Engineer: The target is the cell division protein ZapA from the FCB group, possibly just one domain of it: MSHSDDLHKTKVTIFGSEYVLSSEESEEYTSKISNFVDQKMNLIAAVENTGDTARIALMAAFDIANQIVRHRTRRREDRIRIDEALRRLEQHIDSAEK

The starting binder is a nanobody: QVQLQESGGGSVQAGGSLTLSCAASGYTESIYLMGWFRQAPGKENEGVAAIIASNDLTTYADSVKGRFTISRDNAKDTVYLRMNSLKPEDTAIYYCASLTRRNYYRSRFDYWGQGTQVTVSS

The predicted pose of the binder on its target:
């Protein structure tokens, strides 16, 4: 883990402003994330009747946070369902082998 | 020329459903973003939903979240608005709009349809 490999500087445009972002991730990855944030902000600006960039950014951040929380909940539920299905399958296999 | 044509409007009882369509044609550039707007009598035009053409990322106005769904058919340059659990407050002329390039300080749609009436009876 070298210091030079820990941080990459990427120039991005988010909602019309340029930033230089430092990240352990590649420039390609950082650009993808920045484009996603830019798209979220443009969508919100299209629908909301506000010119307040700070409010648009806050709404984008909340929407992203909500998606993360929902994704974690769904993964936990899916894992439980998969574990139950595997348990039922094991029971059928054991019965069939006699 | 660029054209947006809405269809699917009509009258429905409260609690009912309608699906609006917007067919886009005549574009020489890629569409970046499409949206649905509505205007009720005596009220300001308000945004309802929007979608990014390249990856179908969406957003909705708070008043329609959980009830309306915007979607796109990649093969037909058509955007849809599925409206469920309709309320009398949803009564309005609904407009389709498109944007061919990013607008960072305020979304200004380049093209607008003529609108389609949706009437929801109590």
């Amino acid at each position: 883990m070298s210091h030079s490999d820990d941080l990459h500087k990427t120039k991005v445009t988010i909602f019309g402003s340029e930033y230089v972002l430092s990240s352990e991730e590649s420039e390609e990855y950082t650009s993808k994330i920045s484009n996603f944030v830019d798209q979220k902000m443009n969508l919100i600006a299209a629908v909301e009747n506000t010119g307040d960039t700070a409010r648009i950014a806050l709404m984008a951040a909340f929407d992203i946070a909500n998606q993360i929380v929902r994704h974690r909940t769904r993964r936990r539920e899916d894992r439980i369902r998969i574990d139950e299905a595997l348990r039922r399958l094991e029971q059928h296999i054991d019965s069939a082998e006699k | 020329q660029v054209q947006l044509q809405e269809s699917g409007g009509g009258s429905v009882q409260a609690g009912g459903s309608l699906t609006l369509s917007c067919a886009a044609s005549g574009y020489t550039e890629s569409i970046y973003l499409m949206g649905w707007f509505r205007q009720a009598p005596g009220k300001e035009n308000e945004g309802v939903a929007a979608i990014i053409a390249s990856n179908d990322l969406t957003t909705y106005a708070d008043s329609v979240k959980g009830r309306f769904t915007i979607s796109r058919d990649n093969a037909k340059d058509t955007v849809y608005l599925r409206m469920n659990s309709l309320k009398p407050e949803d009564t309005a002329i609904y407009y389709c709009a498109s944007l061919t390039r990013r607008n960072y300080y305020r979304s200004r749609f380049d093209y607008w349809g003529q609108g389609t009436q949706v009437t929801v009876s109590s």

How does it sit on the target?

Analyst: Mostly along a helix. Binder L33, I52, L57 and T59 gather around target L43, between them also reaching F36, Q39, K40, A46 and V47. Binder Y32 rests on target N42, and binder N55 hydrogen-bonds to target Q39. In CDR3, R102 has a hydrogen bond to target N35 and a salt bridge with D38, Y104 lies against target loop residues F15 and G16, and F109 touches target A46. Numbering runs sequentially along each chain, with no antibody scheme. None of these binders has been made or assayed; structures and outcomes alike are computed.

Engineer: Does the binder mutation L57F weaken binding?

Analyst: Yes, it is predicted to. This CDR2 leucine spans target F36, K40 and L43, whereas phenylalanine keeps only F36. A branched side chain probably fits that stretch of helix better than a flat ring. The starting design remains the parent sequence, the best so far, on which each candidate is built.

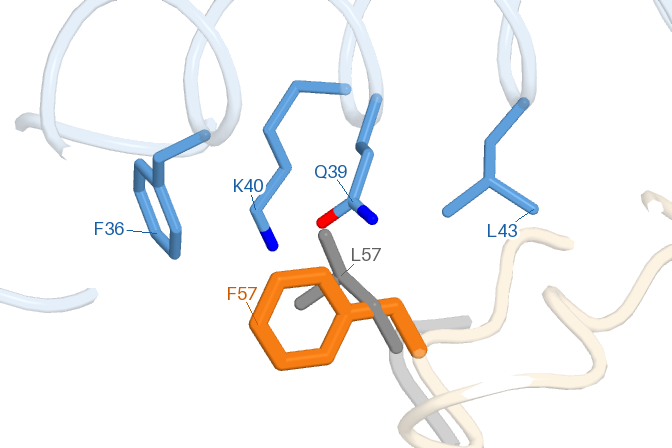
L57F beside target F36, Q39, K40 and L43, with the old side chain gray, the new one orange and target residues blue. Here and below, any dashes link polar atoms that lie close in one sampled model; the description keeps to bonds found in a majority of the models.

Engineer: What is your verdict on L33G: a help, a hindrance, or neither?

Analyst: A predicted hindrance. L33, in CDR1, covers target L43 and A46, and with glycine there the binder has no reliable placement. Losing that hydrophobic cover is a plausible cause.

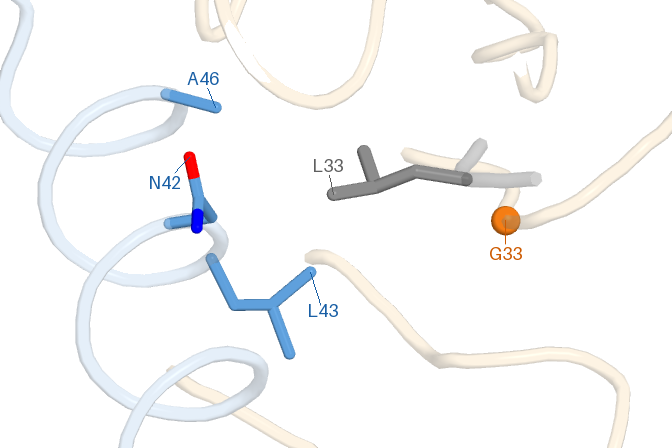
L33G with target N42, L43 and A46.

Engineer: True or false: compared with the parent sequence, Y104F with F109Y changes binding very little.

Analyst: False; predicted binding deteriorates. Without its hydroxyl, binder residue 104 no longer settles on target F15 and G16. Binder Y109 still meets target A46, while binder L57 loses target K40. The two CDR3 mutations come together, so I cannot blame either alone.

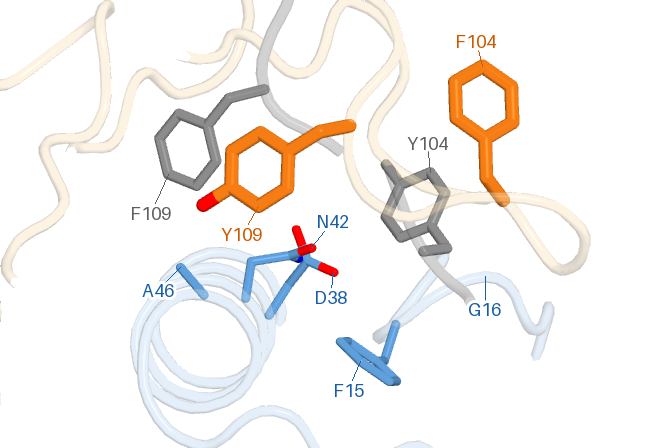
Y104F and F109Y with target F15, G16, D38, N42 and A46.

Engineer: How would you describe the impact of R102G on binding?

Analyst: Negligible, according to the prediction. Glycine gives up the hydrogen bond to target N35 and the salt bridge with D38, and finds no lasting contact in their place. Those polar links may be worth little because water competes for the same groups. The parent sequence stays.

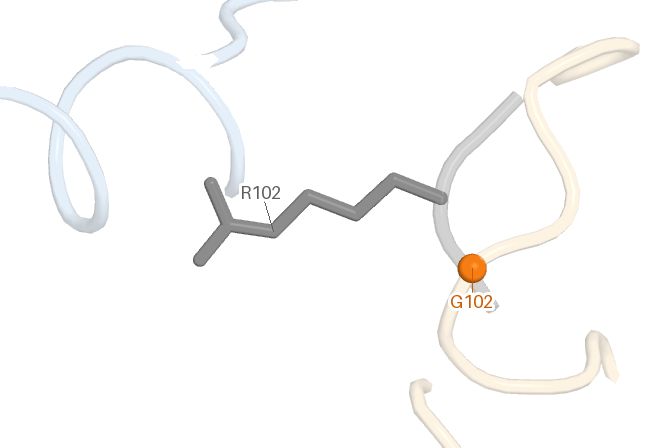
R102G, with the old binder laid onto the new pose and no target residue near enough to draw.

Engineer: What consequence does A50K have for binding?

Analyst: Modelled binding becomes much weaker. This CDR2 alanine just grazes target L43, A46 and V47, and the lysine candidate has no dependable pose. I infer that a long, charged side chain cannot be accommodated so close to that hydrophobic patch.

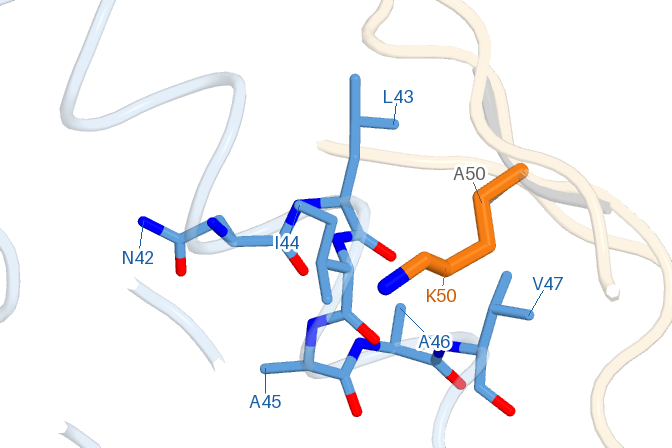
A50K laid onto the earlier design's pose, with target residues N42 through V47.

Engineer: Is binding preserved in the S107L candidate?

Analyst: Yes, essentially preserved in the prediction. The CDR3 serine only brushes target N42 and A45, while leucine sits against A45 and A46. That added nonpolar contact brings no evident gain, so the mutation is not kept.

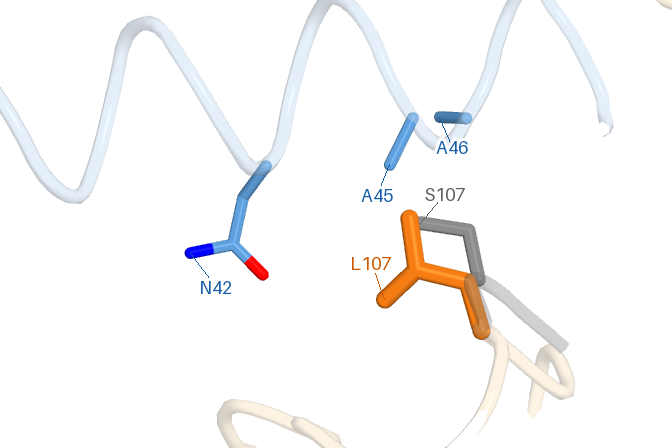
S107L with target N42, A45 and A46.

Engineer: Does S107K with F109M weaken binding?

Analyst: No, the pair is predicted to strengthen it, and this candidate becomes the parent sequence. The contacts do not explain why. Binder S107 skims target N42 and A45 and binder F109 leans on target A46, yet neither replacement touches the target consistently. The credit belongs to the pair, since neither mutation appears alone.

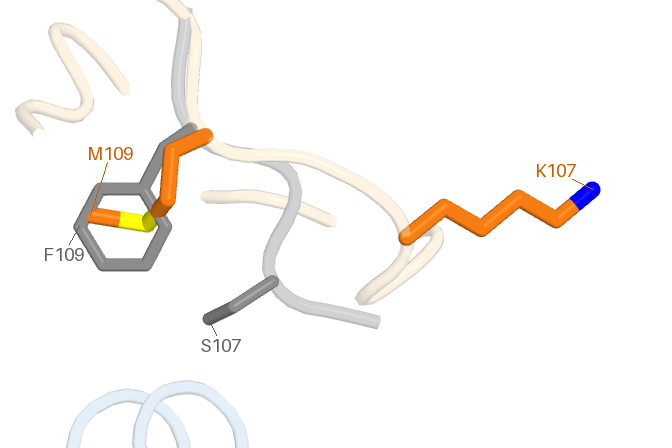
S107K and F109M, with the old binder laid onto the new pose and no target residue within drawing distance.

Engineer: Is A50Y with R102E a help, a hindrance, or neither?

Analyst: A large hindrance, as computed. In the parent sequence, A50 lies just by target L43, A46 and V47, and R102 engages target N35 and D38. The candidate cannot be placed with confidence. Tyrosine may crowd the helix, as lysine seems to at that position, and glutamate may repel target D38, but their effects cannot be separated here.

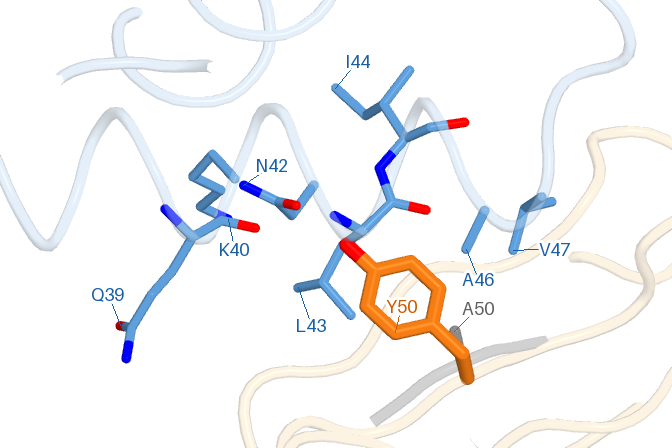
A50Y laid onto the earlier design's pose, with target residues including L43, A46 and V47.

Engineer: True or false: Y104R changes binding very little relative to the parent sequence.

Analyst: False; predicted binding improves, and Y104R joins S107K and F109M in the parent sequence. The tyrosine, by now resting only on target G16, gives way to an arginine that lightly touches target D38 and N42. Around it, binder Y105 gains packing against target T13 and F15, and binder Y32 gains a hydrogen bond to target N42. Binder R102 loses its hydrogen bond to target N35 and its salt bridge with D38. The benefit probably comes from how the neighbours settle more than from the arginine's own contacts.

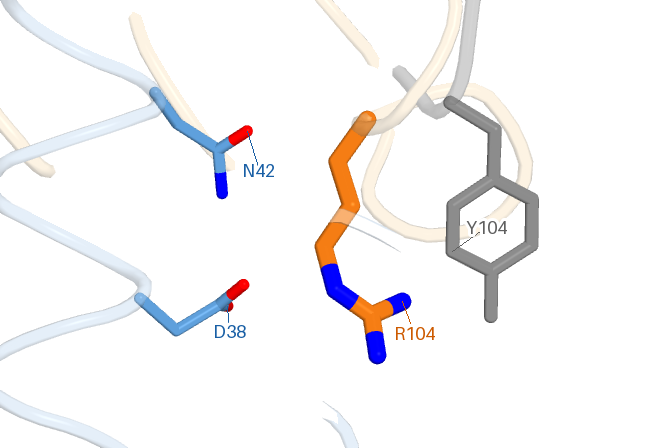
Y104R with target D38 and N42, the old binder laid onto the new pose.

Engineer: What is the impact of T59V?

Analyst: Most likely negligible for predicted binding. This CDR2 threonine contacts target L43 and V47. Valine, similar in shape with a methyl in place of the hydroxyl, keeps both and adds I44. Either seems to suit this nonpolar surface, and the parent sequence retains threonine.

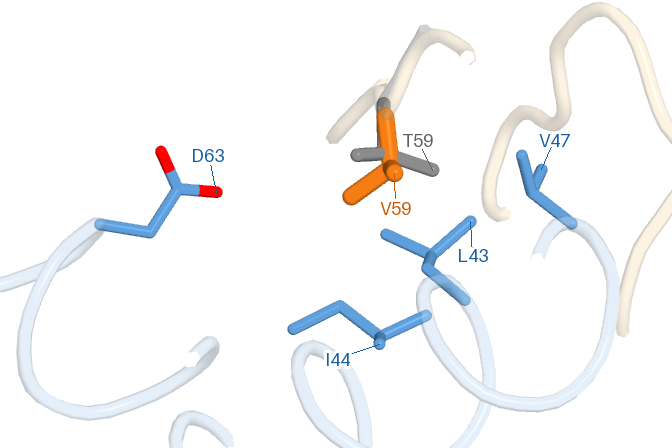
T59V with target L43, I44, V47 and D63.

Engineer: What does Y32I do to binding?

Analyst: Binding is expected to become weaker. The CDR1 tyrosine both lies against target N42 and hydrogen-bonds to it, while isoleucine holds no stable contact. Binder L57 also loses target K40 and L43, and binder Y105 loses target T13, which suggests that Y32 helps seat the other loops.

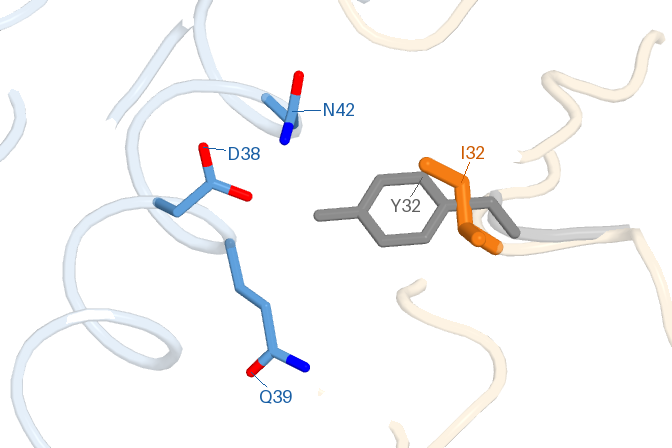
Y32I with target D38, Q39 and N42.

Engineer: Is binding preserved with Y32S?

Analyst: No, it is greatly reduced in the prediction. Serine has a hydroxyl but keeps neither the hydrogen bond nor the packing with target N42, presumably because it is too short. Binder L33 comes off target A46, and binder L57 off target K40 and L43.

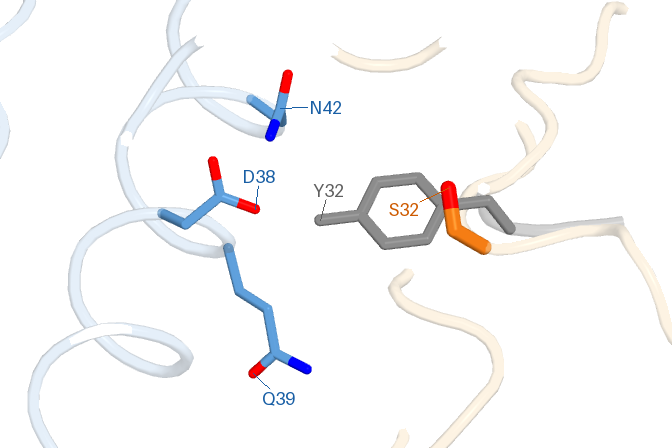
Y32S with target D38, Q39 and N42.

Engineer: Does Y105L weaken binding?

Analyst: Yes, as modelled, it does. This CDR3 tyrosine bridges the target's strand at T13, its loop at F15 and G16, and its helix at D38 and N42, with a hydrogen bond to D38. Leucine retains only F15 and G16, and binder Y32 loses its hydrogen bond to target N42. A nonpolar side chain seems enough to touch the loop, while spanning the whole site probably takes the ring and its hydroxyl.

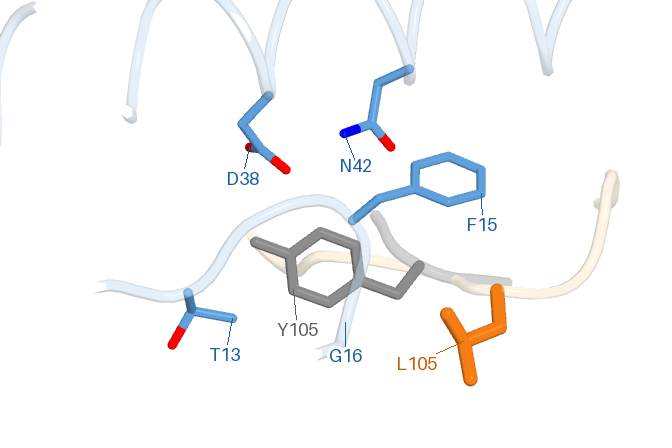
Y105L with target T13, F15, G16, D38 and N42.

Engineer: Your verdict on Y32G: help, hindrance, or neither?

Analyst: A severe hindrance to predicted binding. Glycine has no side chain to pack against or bond with target N42. Binder L57 again loses target K40 and L43, and binder Y105 loses target T13. Binder M109 picks up target A46, which does not compensate. Isoleucine's milder penalty hints that bulk at position 32 has some value even without a steady contact.

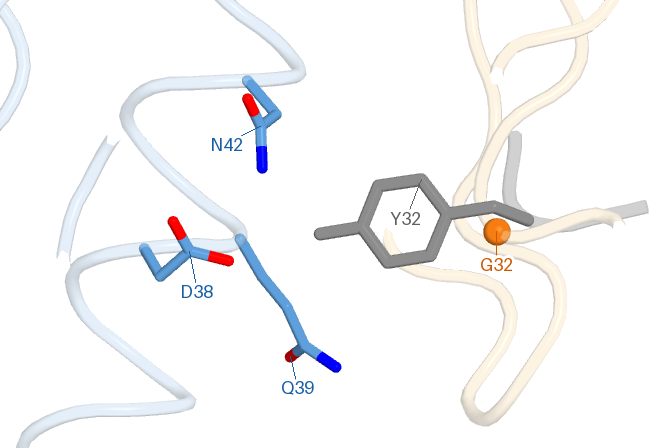
Y32G with target D38, Q39 and N42.

Engineer: True or false: I51F makes very little difference to binding.

Analyst: True, as predicted. Either side chain at this CDR2 position makes only glancing contact with target L43, which may be why the swap is tolerated. Binder framework residue F37 loses its contact with target A46 at no apparent cost. The parent sequence is unchanged.

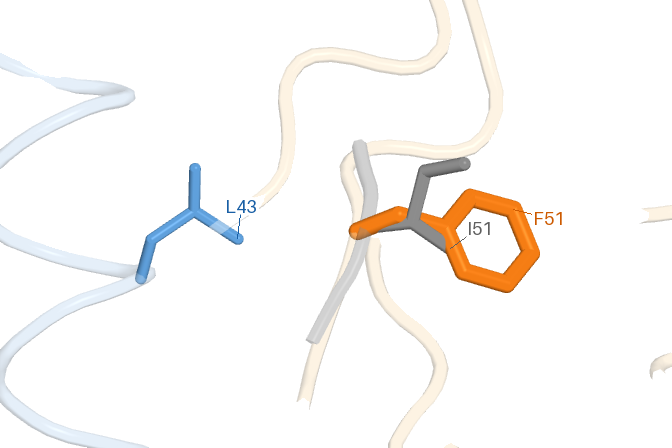
I51F with target L43.

Engineer: How would you describe the impact of Y32R with N55D?

Analyst: Strongly negative, the prediction says. Arginine trades the tyrosine's hold on target N42 for a salt bridge with target D38. In CDR2, aspartate loses the asparagine's hydrogen bond to target Q39 and scarcely reaches it. Binder L33 also loses target A46, and binder L57 loses target K40 and L43. That resembles the other Y32 replacements, although N55D may share the blame.

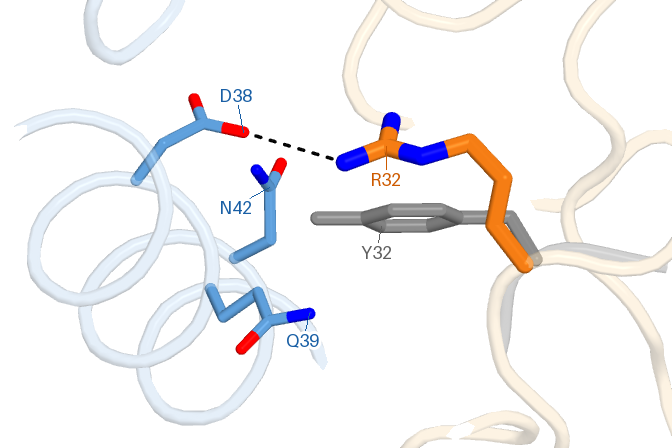
Y32R with target D38, Q39 and N42.

Engineer: Which design comes out best overall?

Analyst: The one carrying Y104R, S107K and F109M. It is predicted to bind far better than the start, with moderate confidence in its modelled interface. Its sequence is: QVQLQESGGGSVQAGGSLTLSCAASGYTESIYLMGWFRQAPGKENEGVAAIIASNDLTTYADSVKGRFTISRDNAKDTVYLRMNSLKPEDTAIYYCASLTRRNRYRKRMDYWGQGTQVTVSS

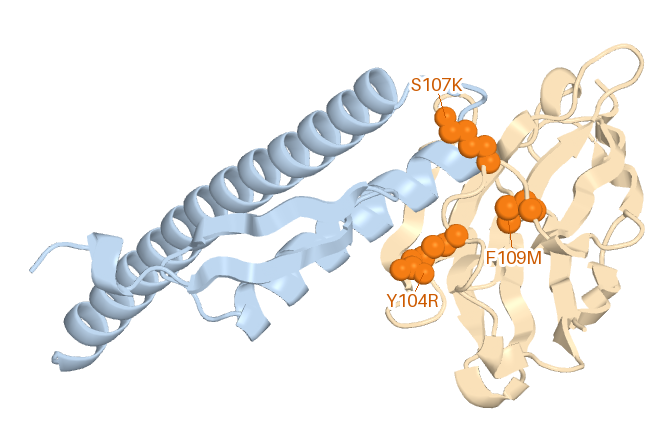
The whole final complex, with the target pale blue, the binder pale orange and the side chains that differ from the start as orange spheres.

Engineer: So what does this target want from a binder?

Analyst: The predictions favor tyrosines at binder positions 32 and 105, each supplying a ring for packing and a hydrogen bond. The first holds target N42, and the second reaches from target T13 and F15 to D38. They also favor leucines at binder 33 and 57 over the hydrophobic patch around target L43, with a small residue at binder 50 and threonine or valine at 59. Binder I52 adds to that patch, and binder S54 and N55 hydrogen-bond to target Q39, though no candidate isolates their worth. In CDR3, the favored residues are R104 and the K107 and M109 pair, despite their scant direct contact.

The predictions argue against replacing either tyrosine, above all shrinking binder Y32, and against a long or bulky side chain at binder 50, glycine at 33 or phenylalanine at 57. They show little reward for a salt bridge to target D38, or for extra nonpolar contact from binder 59 or 107.